The surface covered here is a mostly greasy, aromatic groove, framed by two helices, a strand and several loops, with a few acidic and polar groups at its rim. It belongs to the activator of Hsp90 ATPase homologue 1/2-like C-terminal domain-containing protein, and the binder is a 70-residue, three-helix minibinder. All structures and outcomes below were computed by a structure prediction model; no experiment has tested them.

Target sequence: MEKILSAKASIQIQKPIDQVFEAIINPTQMNHYFIEHGSGPLETDITIQWKFPEFDGQFPVTGKQIRHNEYISFDWSGGSEGMLVEIHLETYPNNSTVVRITEQQMPVSESGIQQAIGQTEGWANFLACLKAYLEYGINLRTGAFDFMKKTS

Starting binder sequence: GKKEELEKEYEKTLKQFRDVLKKYFGIDDEKAQYDDYSEDDFVDLPLHIYPIARYLHRKLGRLKKEIEAQ

Backbone model:
């Protein structure tokens, strides 16, 4: 059996699970903290298009399984395999929610390790932006990746 | 026809791929082709850019095969 690597990140958000769930599946909410535009909500077996500010074009995302207030998964590999994102939601006391994200699968190799490290960093940033949006109404993502551009 | 539509989509996709190369690798080469690169070249890109670069690379490979089959 071949071993694989996964990216993972988690956070606790001080909002009820129904608000957290809606903020993830609904593109008119997600566009306040992650995407610029989405063609529709994440739905089981539906391919939608996401537009990011950093890329001049749309990008396909395929919903895999959506279980209300519990679980969201999608694939963003462009229609092949190997980039399954799973998001688990769990109610916690004081009207709060724990969000746990994994992305898989990466091979146990130099490039797979770099992929797992990079995607873990990115999902942690995603969760921080989601928390800031839901709790404070702030888009932390604005300008967050400007330093990565290599050309003027 | 069908071939011309595929070629138009290939050129559009290639432009997007070259924009990623320019923005994130500093490669400003109007002659760059997708098969000059492998998916391993993109693993250090940010969360949202890596899957985009991978998608564009795979799409170009698929379109090239479809065009050659016409």
């Amino acid at each position: 059996m071949e071993k694989i690597l996964s990216a993972k990140a988690s956070i606790q958000i001080q909002k009820p699970i129904d608000q957290v769930f809606e903020a993830i599946i609904n593109p008119t909410q997600m566009n306040h903290y992650f995407i610029e535009h989405g063609s529709g909500p994440l739905e089981t077996d539906i391919t939608i298009q996401w537009k990011f500010p950093e890329f001049d074009g749309q990008f396909p995302v395929t919903g895999k399984q959506i279980r209300h207030n519990e679980y969201i998964s999608f694939d963003w590999s462009g229609g092949s395999e190997g980039m399954l994102v799973e998001i688990h939601l769990e109610t916690y006391p004081n009207n709060s929610t724990v969000v746990r994200i994994t992305e898989q699968q990466m091979p146990v190799s130099e490039s797979g390790i770099q992929q797992a490290i990079g995607q873990t960093e990115g999902w942690a940033n995603f969760l921080a932006c989601l928390k800031a949006y839901l709790e404070y109404g702030i888009n932390l993502r604005t300008g967050a990746f400007d330093f990565m551009k290599k050309t003027s | 026809g069908k071939k011309e539509e595929l070629e138009k989509e290939y050129e559009k996709t290639l432009k997007q791929f070259r924009d990623v190369l320019k923005k994130y690798f500093g490669i400003d080469d109007e002659k760059a082709q997708y098969d000059d690169y492998s998916e391993d070249d993109f693993v250090d890109l940010p969360l949202h850019i890596y899957p985009i670069a991978r998608y564009l690379h795979r799409k170009l490979g698929r379109l090239k095969k479809e065009i050659e089959a016409q």

In the starting model, the binder's third helix filled much of the groove. Its Leu47 lay among the target's Phe34, Trp76, Gln119, Gly122 and Trp123, while its Pro51, Ile52 and Tyr55 reached the target's Phe59. The binder's first helix met the target's Phe55 and the chain's C-terminal end, and its second helix met the target's Ser111 and Gln115. Each design below was compared with the parent sequence, meaning the best one so far.

### Design 1: Q16F, P46A, R58K

Gln16, on the first helix, rested on the target's Phe55. Pro46, in the loop before the third helix, touched the target's Phe145 and Met148. Arg58, late in the third helix, hydrogen-bonded to the target's Ser80. The three mutations together were computed to be neutral, and the parent sequence stayed as it was. Phe16 added contact with the target's Gly57, but Ala46 lost Phe145 and Lys58 kept only a looser contact with Ser80. Small gains and losses may have offset each other.

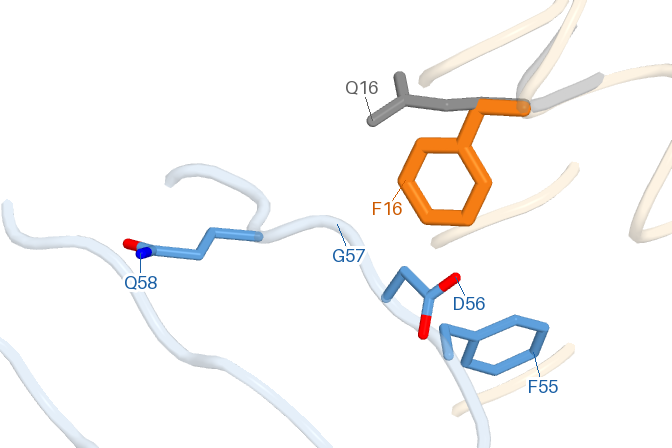
Close-up of Q16F, with the old side chain in gray, the new one in orange and the target's residues, including Phe55 and Gly57, in blue. Dashes in these pictures mark polar contacts in a single prediction; the description keeps to bonds found in a majority of the models.

### Design 2: L47F

Leu47, at the start of the third helix, sat among the target's Phe34, Trp76, Gln119, Gly122 and Trp123. Replacing it with phenylalanine kept the side chain nonpolar but made it larger and aromatic. The mutation was expected to help, and Phe47 was carried forward. It touched the same five target residues, so the list of contacts alone doesn't explain the gain. A likely reason is that a bigger aromatic ring fills a pocket lined with aromatic residues more fully.

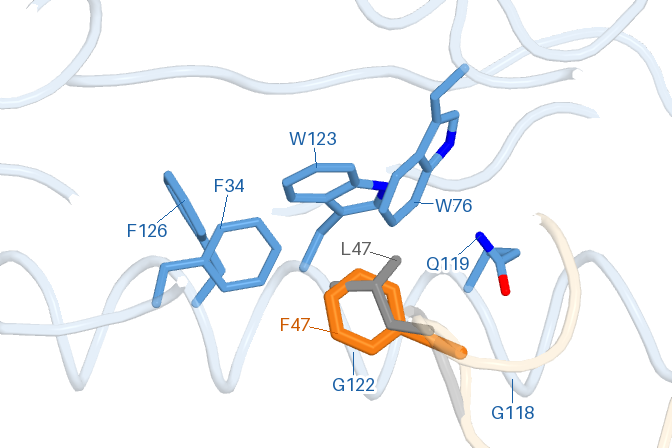
Close-up of L47F beside the target's Phe34, Trp76, Gln119, Gly122 and Trp123.

### Design 3: K22L, L56F

Lys22, on the first helix, only grazed the target's Lys150 and Thr151. Leu56, on the third, lay against the target's Phe55. The pair was expected to hurt, and neither mutation was kept. Leu22 still only grazed the same two residues and Phe56 still met Phe55, while the binder's Ile49 lost its contact with the target's Glu54. The larger ring at 56 may have disturbed its neighbors, but the two mutations weren't tested apart.

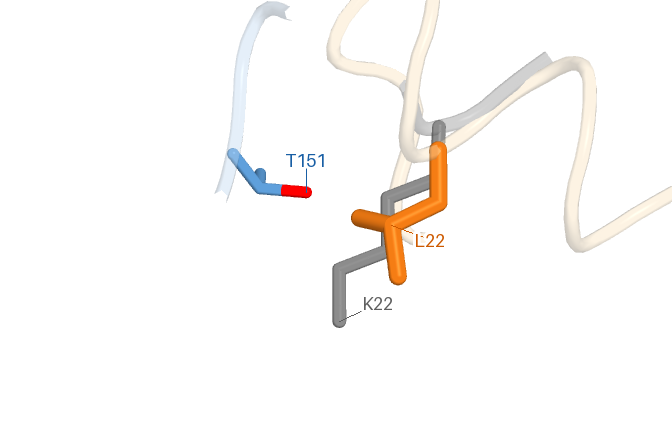
Close-up of K22L near the target's Thr151.

### Design 4: I49V

Ile49, on the third helix, rested on the target's Glu54. Valine is also nonpolar and branched, but one carbon shorter. This mutation was computed to be strongly unfavorable, so Ile49 stayed. Val49 no longer held any lasting contact with the target. The shorter side chain probably left a gap where isoleucine had reached Glu54, though that one contact seems a modest explanation for so large a predicted loss.

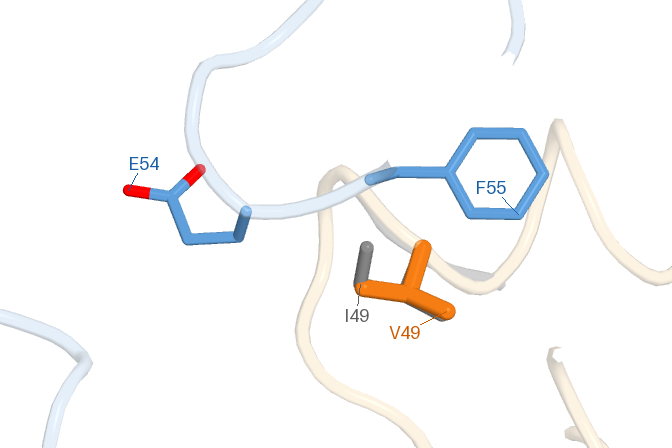
Close-up of I49V near the target's Glu54 and Phe55.

### Design 5: V20I, D44Y

Val20, on the first helix, lay against the target's Phe55. Asp44, in the loop between the second and third helices, came only marginally close to the target's Gln114. Together the mutations were expected to help, and both entered the parent sequence. Ile20 kept its place on Phe55, and Tyr44 settled firmly against Gln114. Tyrosine's greater size probably let it cover a residue that the short aspartate hardly reached, but the design doesn't show how the gain divides between the two positions.

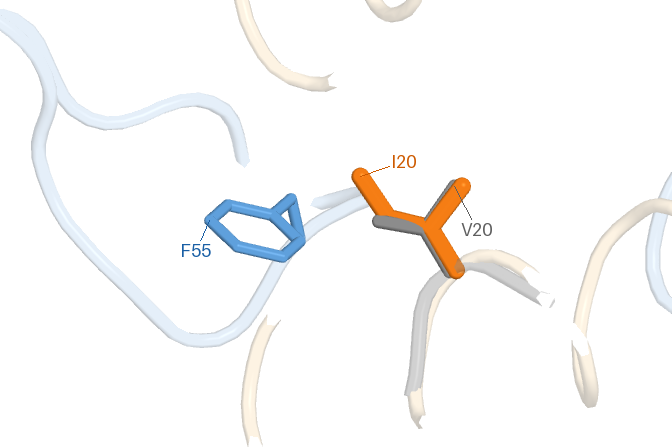
Close-up of V20I against the target's Phe55.

### Design 6: P51V

Pro51, in the first half of the third helix, touched the target's Trp76 and Met83. Valine is similar in size and also nonpolar. On its own the mutation was computed to make no real difference, and Pro51 remained. Val51 kept both contacts and added the target's Phe59, while the binder's Val43 moved off the target's Ser111 and Gln115. That trade may account for the flat result.

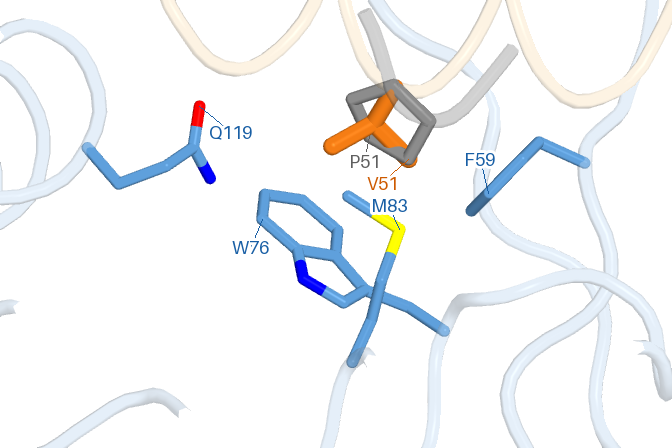
Close-up of P51V beside the target's Phe59, Trp76 and Met83.

### Design 7: F47L, Y50G

Phe47 occupied the aromatic pocket described above. Tyr50, one turn further along the third helix, lay on the target's Met83 and Gln115 and hydrogen-bonded to Gln115. The first mutation restored the original leucine, and the second removed a whole side chain. The pair was computed to be highly unfavorable and was dropped. Leu47 touched the same residues as Phe47, but Gly50 touched nothing, and the binder's Pro51 and Arg54 both lost Met83. Losing the tyrosine side chain plausibly contributed, although this design can't separate it from F47L.

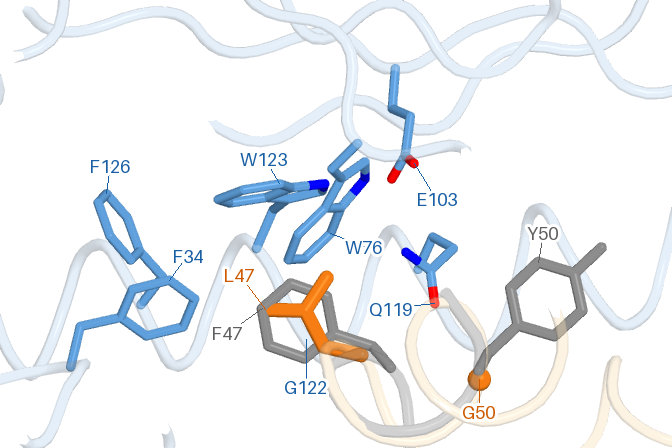
Close-up of F47L and Y50G with the target's Trp76, Gln119 and Trp123.

### Design 8: P46Y, H48M

Pro46 now rested on the target's Met148 alone. His48, near the start of the third helix, lay against the target's Phe52, Glu54 and Phe145 and hydrogen-bonded to Glu54 and Arg141. The two mutations were computed to be neutral together, and neither was adopted. Tyr46 spread over the target's Glu121, Gly122, Phe145 and Met148 and hydrogen-bonded to Asn125. Met48 can't replace histidine's polar contacts, and both hydrogen bonds disappeared. New contacts at 46 may have paid for those lost at 48.

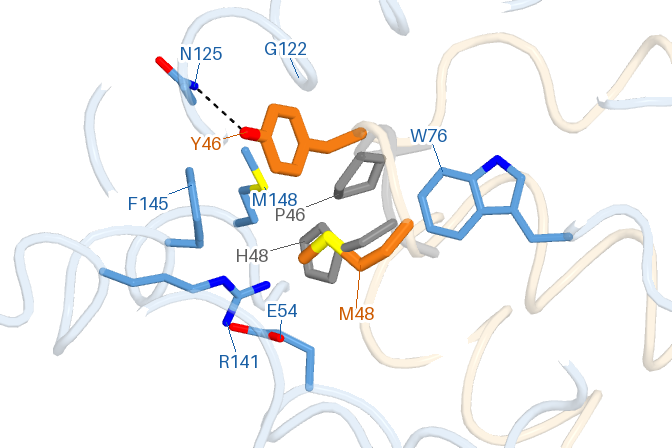
Close-up of P46Y and H48M with the target's Glu54, Asn125, Arg141 and Phe145.

### Design 9: Y24Q, I49Y

Tyr24, on the first helix, hydrogen-bonded through its side chain to the target's backbone at Glu54 and lay against Met148. Ile49 rested on Glu54. This pair was expected to hurt, and the parent sequence was unchanged. Tyr49 actually reached more of the target, touching Glu54, Phe55 and Met148, and Gln24 found a new hydrogen bond to the backbone of Met148. However, the binder's Lys23 lost its backbone-to-backbone hydrogen bond with the target's Lys150. The larger tyrosine may have shifted the first helix, but the contacts don't settle the matter.

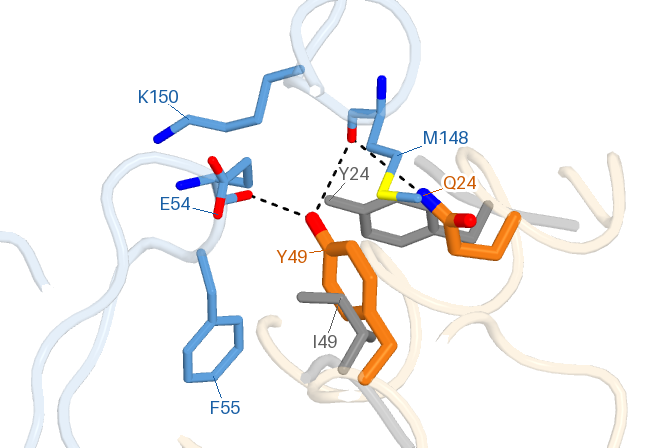
Close-up of Y24Q and I49Y with the target's Glu54, Phe55, Met148 and Lys150.

### Design 10: F47L

Here the return to leucine at 47 was made alone, with Tyr50 intact. Phe47 still touched the target's Phe34, Trp76, Gln119, Gly122 and Trp123. The single mutation was computed to be strongly unfavorable, and Phe47 was kept. Leu47 again listed the same five contacts, and the binder's Pro46 even gained Phe145. The loss therefore probably reflects how well the side chain fills the pocket, with leucine lacking the size and aromatic character of phenylalanine. It also shows that F47L alone was enough for a large predicted penalty, without Y50G.

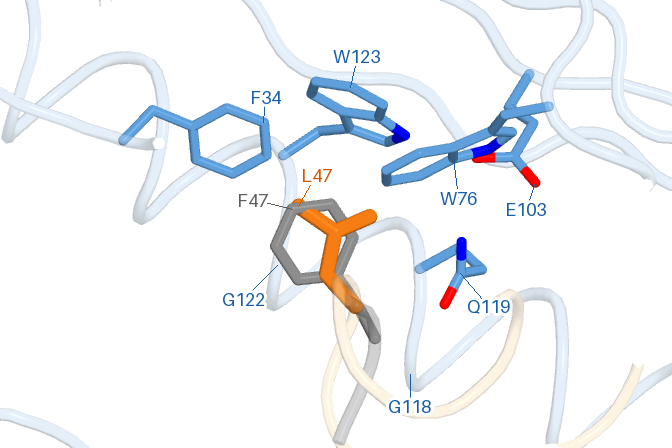
Close-up of F47L among the target's Phe34, Trp76, Gln119, Gly122 and Trp123.

### Design 11: H48E, P51A, A53V

His48 held its contacts with the target's Phe52, Glu54, Phe145 and Arg141, and Pro51 lay on Trp76 and Met83. Ala53, also on the third helix, had no lasting contact with the target. Together these mutations were computed to change little, and none was taken up. Glu48 formed a salt bridge with the target's Arg141, as opposite charges can, but gave up Glu54. Ala51 exchanged Met83 for Phe59, and Val53 still touched nothing. The new salt bridge may have balanced losses elsewhere.

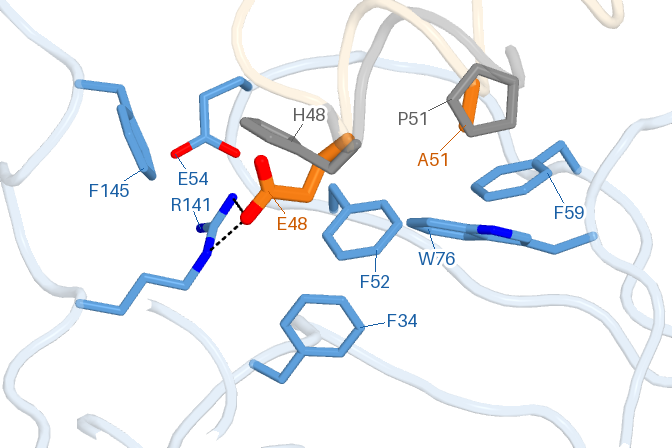
Close-up of H48E and P51A with the target's Phe52, Glu54, Trp76 and Arg141.

### Design 12: I49E, P51Y

Ile49 rested on the target's Glu54, and Pro51 on Trp76 and Met83. One mutation introduced a negative charge and the other a large, partly polar ring. The pair was expected to hurt badly, and the parent sequence stood. Tyr51 gained a good deal, touching the target's Trp76, Ser77, Glu103 and Gln119 and hydrogen-bonding to Glu103 and Gln115. Glu49, by contrast, touched nothing. A negative charge facing the target's acidic Glu54 is a likely part of the problem, though Tyr51 can't be cleared.

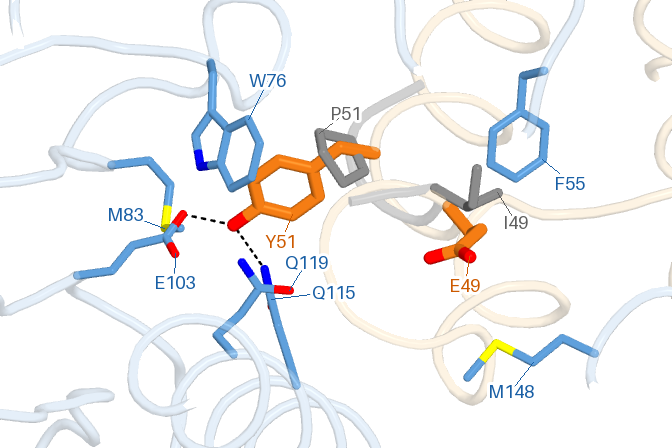
Close-up of I49E and P51Y with the target's Trp76, Glu103, Gln115 and Gln119.

### Design 13: Y44H

Tyr44, which had arrived with V20I, lay against the target's Gln114. Histidine is smaller but still a flat, polar ring. The mutation was computed to be neutral, and Tyr44 stayed. His44 kept the contact with Gln114, which suggests that either ring can cover this polar residue.

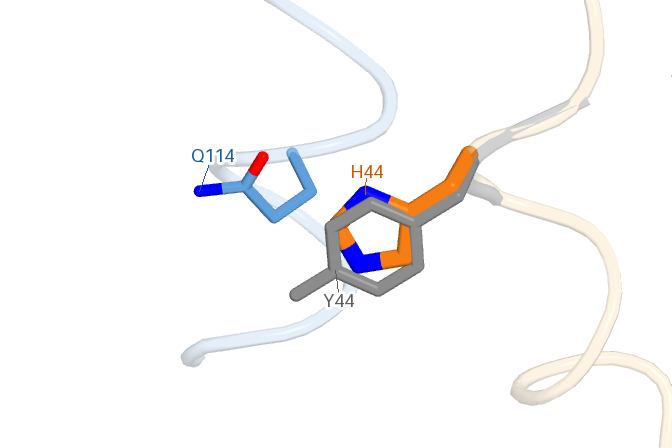
Close-up of Y44H against the target's Gln114.

### Design 14: Q16M

Gln16 still rested on the target's Phe55. Methionine is about as long but nonpolar. No meaningful change was expected from this mutation, and Gln16 was retained. Met16 touched Phe55 just as glutamine had. Similar length probably preserved the contact, and polarity seems to matter little here.

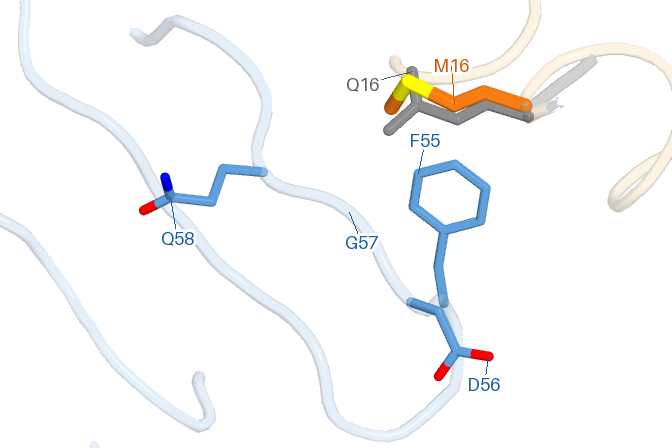
Close-up of Q16M near the target's Phe55.

### Design 15: F47V, Y55V

Phe47 filled the aromatic pocket, and Tyr55, further along the third helix, lay against the target's Phe59, Pro60 and Gly78. Both mutations swapped a ring for a small branched side chain. The pair was computed to be very unfavorable, and both rings were kept. Val47 lost the target's Phe34, and Val55 held on only to Phe59. Valine is probably too small to fill either place, although the share of the loss due to Y55V is unknown.

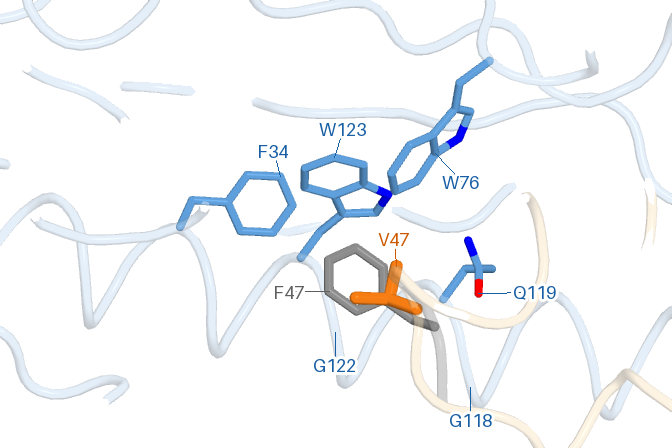
Close-up of F47V with the target's Phe34, Trp76, Gln119 and Trp123.

### Design 16: P51V, H57R

P51V was tried again on the same parent sequence as before, now with H57R. Pro51 touched the target's Trp76 and Met83, while His57, on the third helix, reached nothing on the target. The pair was expected to help, and both mutations were carried forward. Val51 again added Phe59, and Arg57 still touched nothing. Since P51V alone had been neutral, the difference came with H57R, but the contacts don't show why.

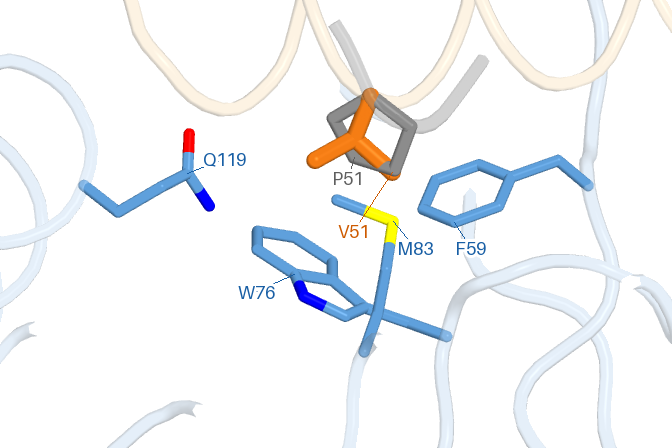
Close-up of P51V with the target's Phe59, Trp76 and Met83.

### Design 17: D40Q, R54L

Asp40, on the second helix, touched and hydrogen-bonded to the target's Ser111. Arg54, on the third, lay along the target's Met83. Together the mutations were computed to be unfavorable, and the parent sequence was left alone. Gln40 still touched Ser111 but without the hydrogen bond, and Leu54 hardly reached Met83. Leucine is shorter than arginine, which fits the weaker contact, but the two effects weren't separated.

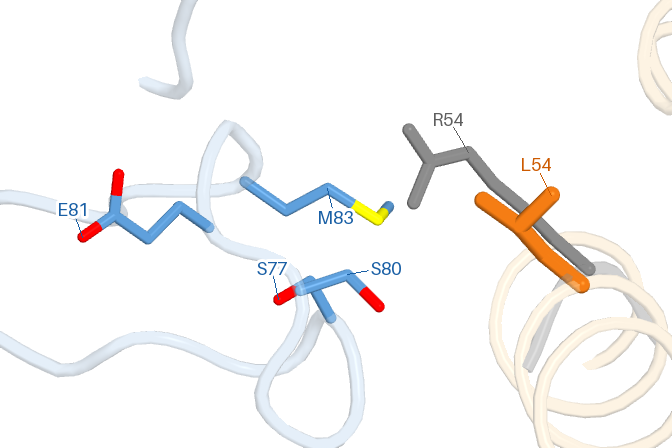
Close-up of R54L near the target's Ser77, Ser80, Glu81 and Met83.

### Design 18: K2R

Lys2, near the start of the first helix, had no lasting contact with the target. Arginine keeps its positive charge. The mutation was computed to be neutral, and Lys2 stayed for the time being. Arg2 also touched nothing, so a flat result is unsurprising.

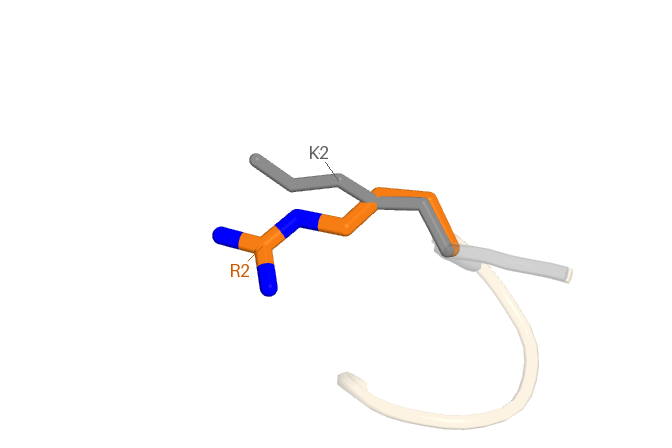
Close-up of K2R, where no target residue is near enough to be drawn.

### Design 19: K2R, D19S, R62K

K2R returned with two further mutations. Neither Asp19, on the first helix, nor Arg62, toward the end of the third, had lasting contact with the target. The trio was expected to help, and all three mutations were adopted. Ser19 came just within reach of the target's Phe55, and Lys62 just within reach of Ser80. K2R had been neutral alone, so the benefit probably depended on D19S, R62K or both. Removing a negative charge near the target's acidic Glu54 and Asp56 is one plausible cause.

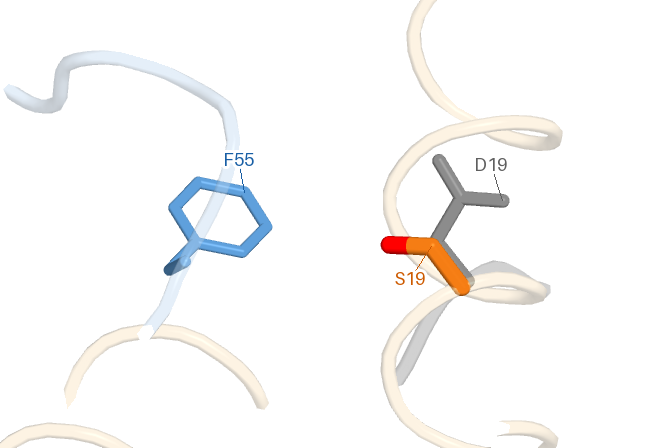
Close-up of D19S near the target's Phe55.

### The best design

The last design was the best overall, and was computed to be far more favorable than the starting sequence. It carried K2R, D19S, V20I, D44Y, L47F, P51V, H57R and R62K.

Final binder sequence: GRKEELEKEYEKTLKQFRSILKKYFGIDDEKAQYDDYSEDDFVYLPFHIYVIARYLRRKLGKLKKEIEAQ

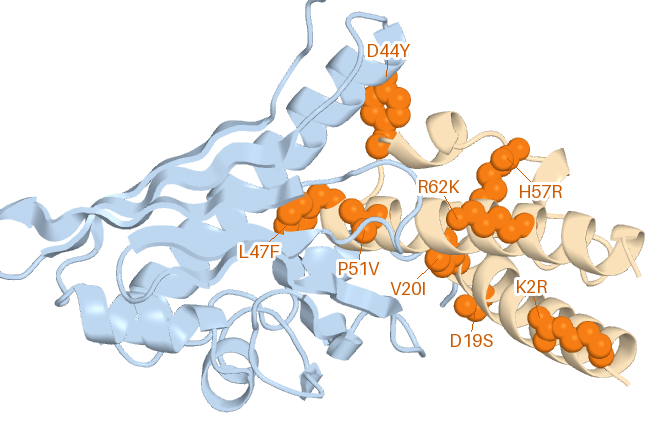
The whole final complex, with the target in pale blue, the binder in pale orange and the side chains that differ from the start as orange spheres.

### What this target wants from a binder

The predictions most clearly favored a large aromatic side chain at binder position 47, set among the target's Phe34, Trp76, Gln119, Gly122 and Trp123. Phenylalanine was preferred to leucine in both directions, and valine also did badly in a pair. Position 49 favored isoleucine: valine alone was heavily penalized, while tyrosine and glutamate fell short in pairs. More contacts there didn't guarantee a better prediction.

Around these two, the predictions favored keeping Tyr50 and Tyr55 as rings over the target's Met83, Gln115, Phe59 and Pro60, and keeping Tyr24, Asp40 and Arg54, though each was tested only alongside another mutation. A nonpolar side chain at 20 suited the target's Phe55, and a ring at 44 covered Gln114. Positions 16 and 51 were more forgiving, accepting several side chains of moderate size, and 46 and 48 tolerated change in combination.

What the predictions advised against was shrinking the side chain at 47 or 49, or placing a negative charge at 49 beside the target's Glu54. Less certainly, they favored removing the negative charge at 19. The gains that came with changes at 57, and at 19 and 62, are a reminder that positions with little or no target contact can still matter, even when the model offers no clear reason.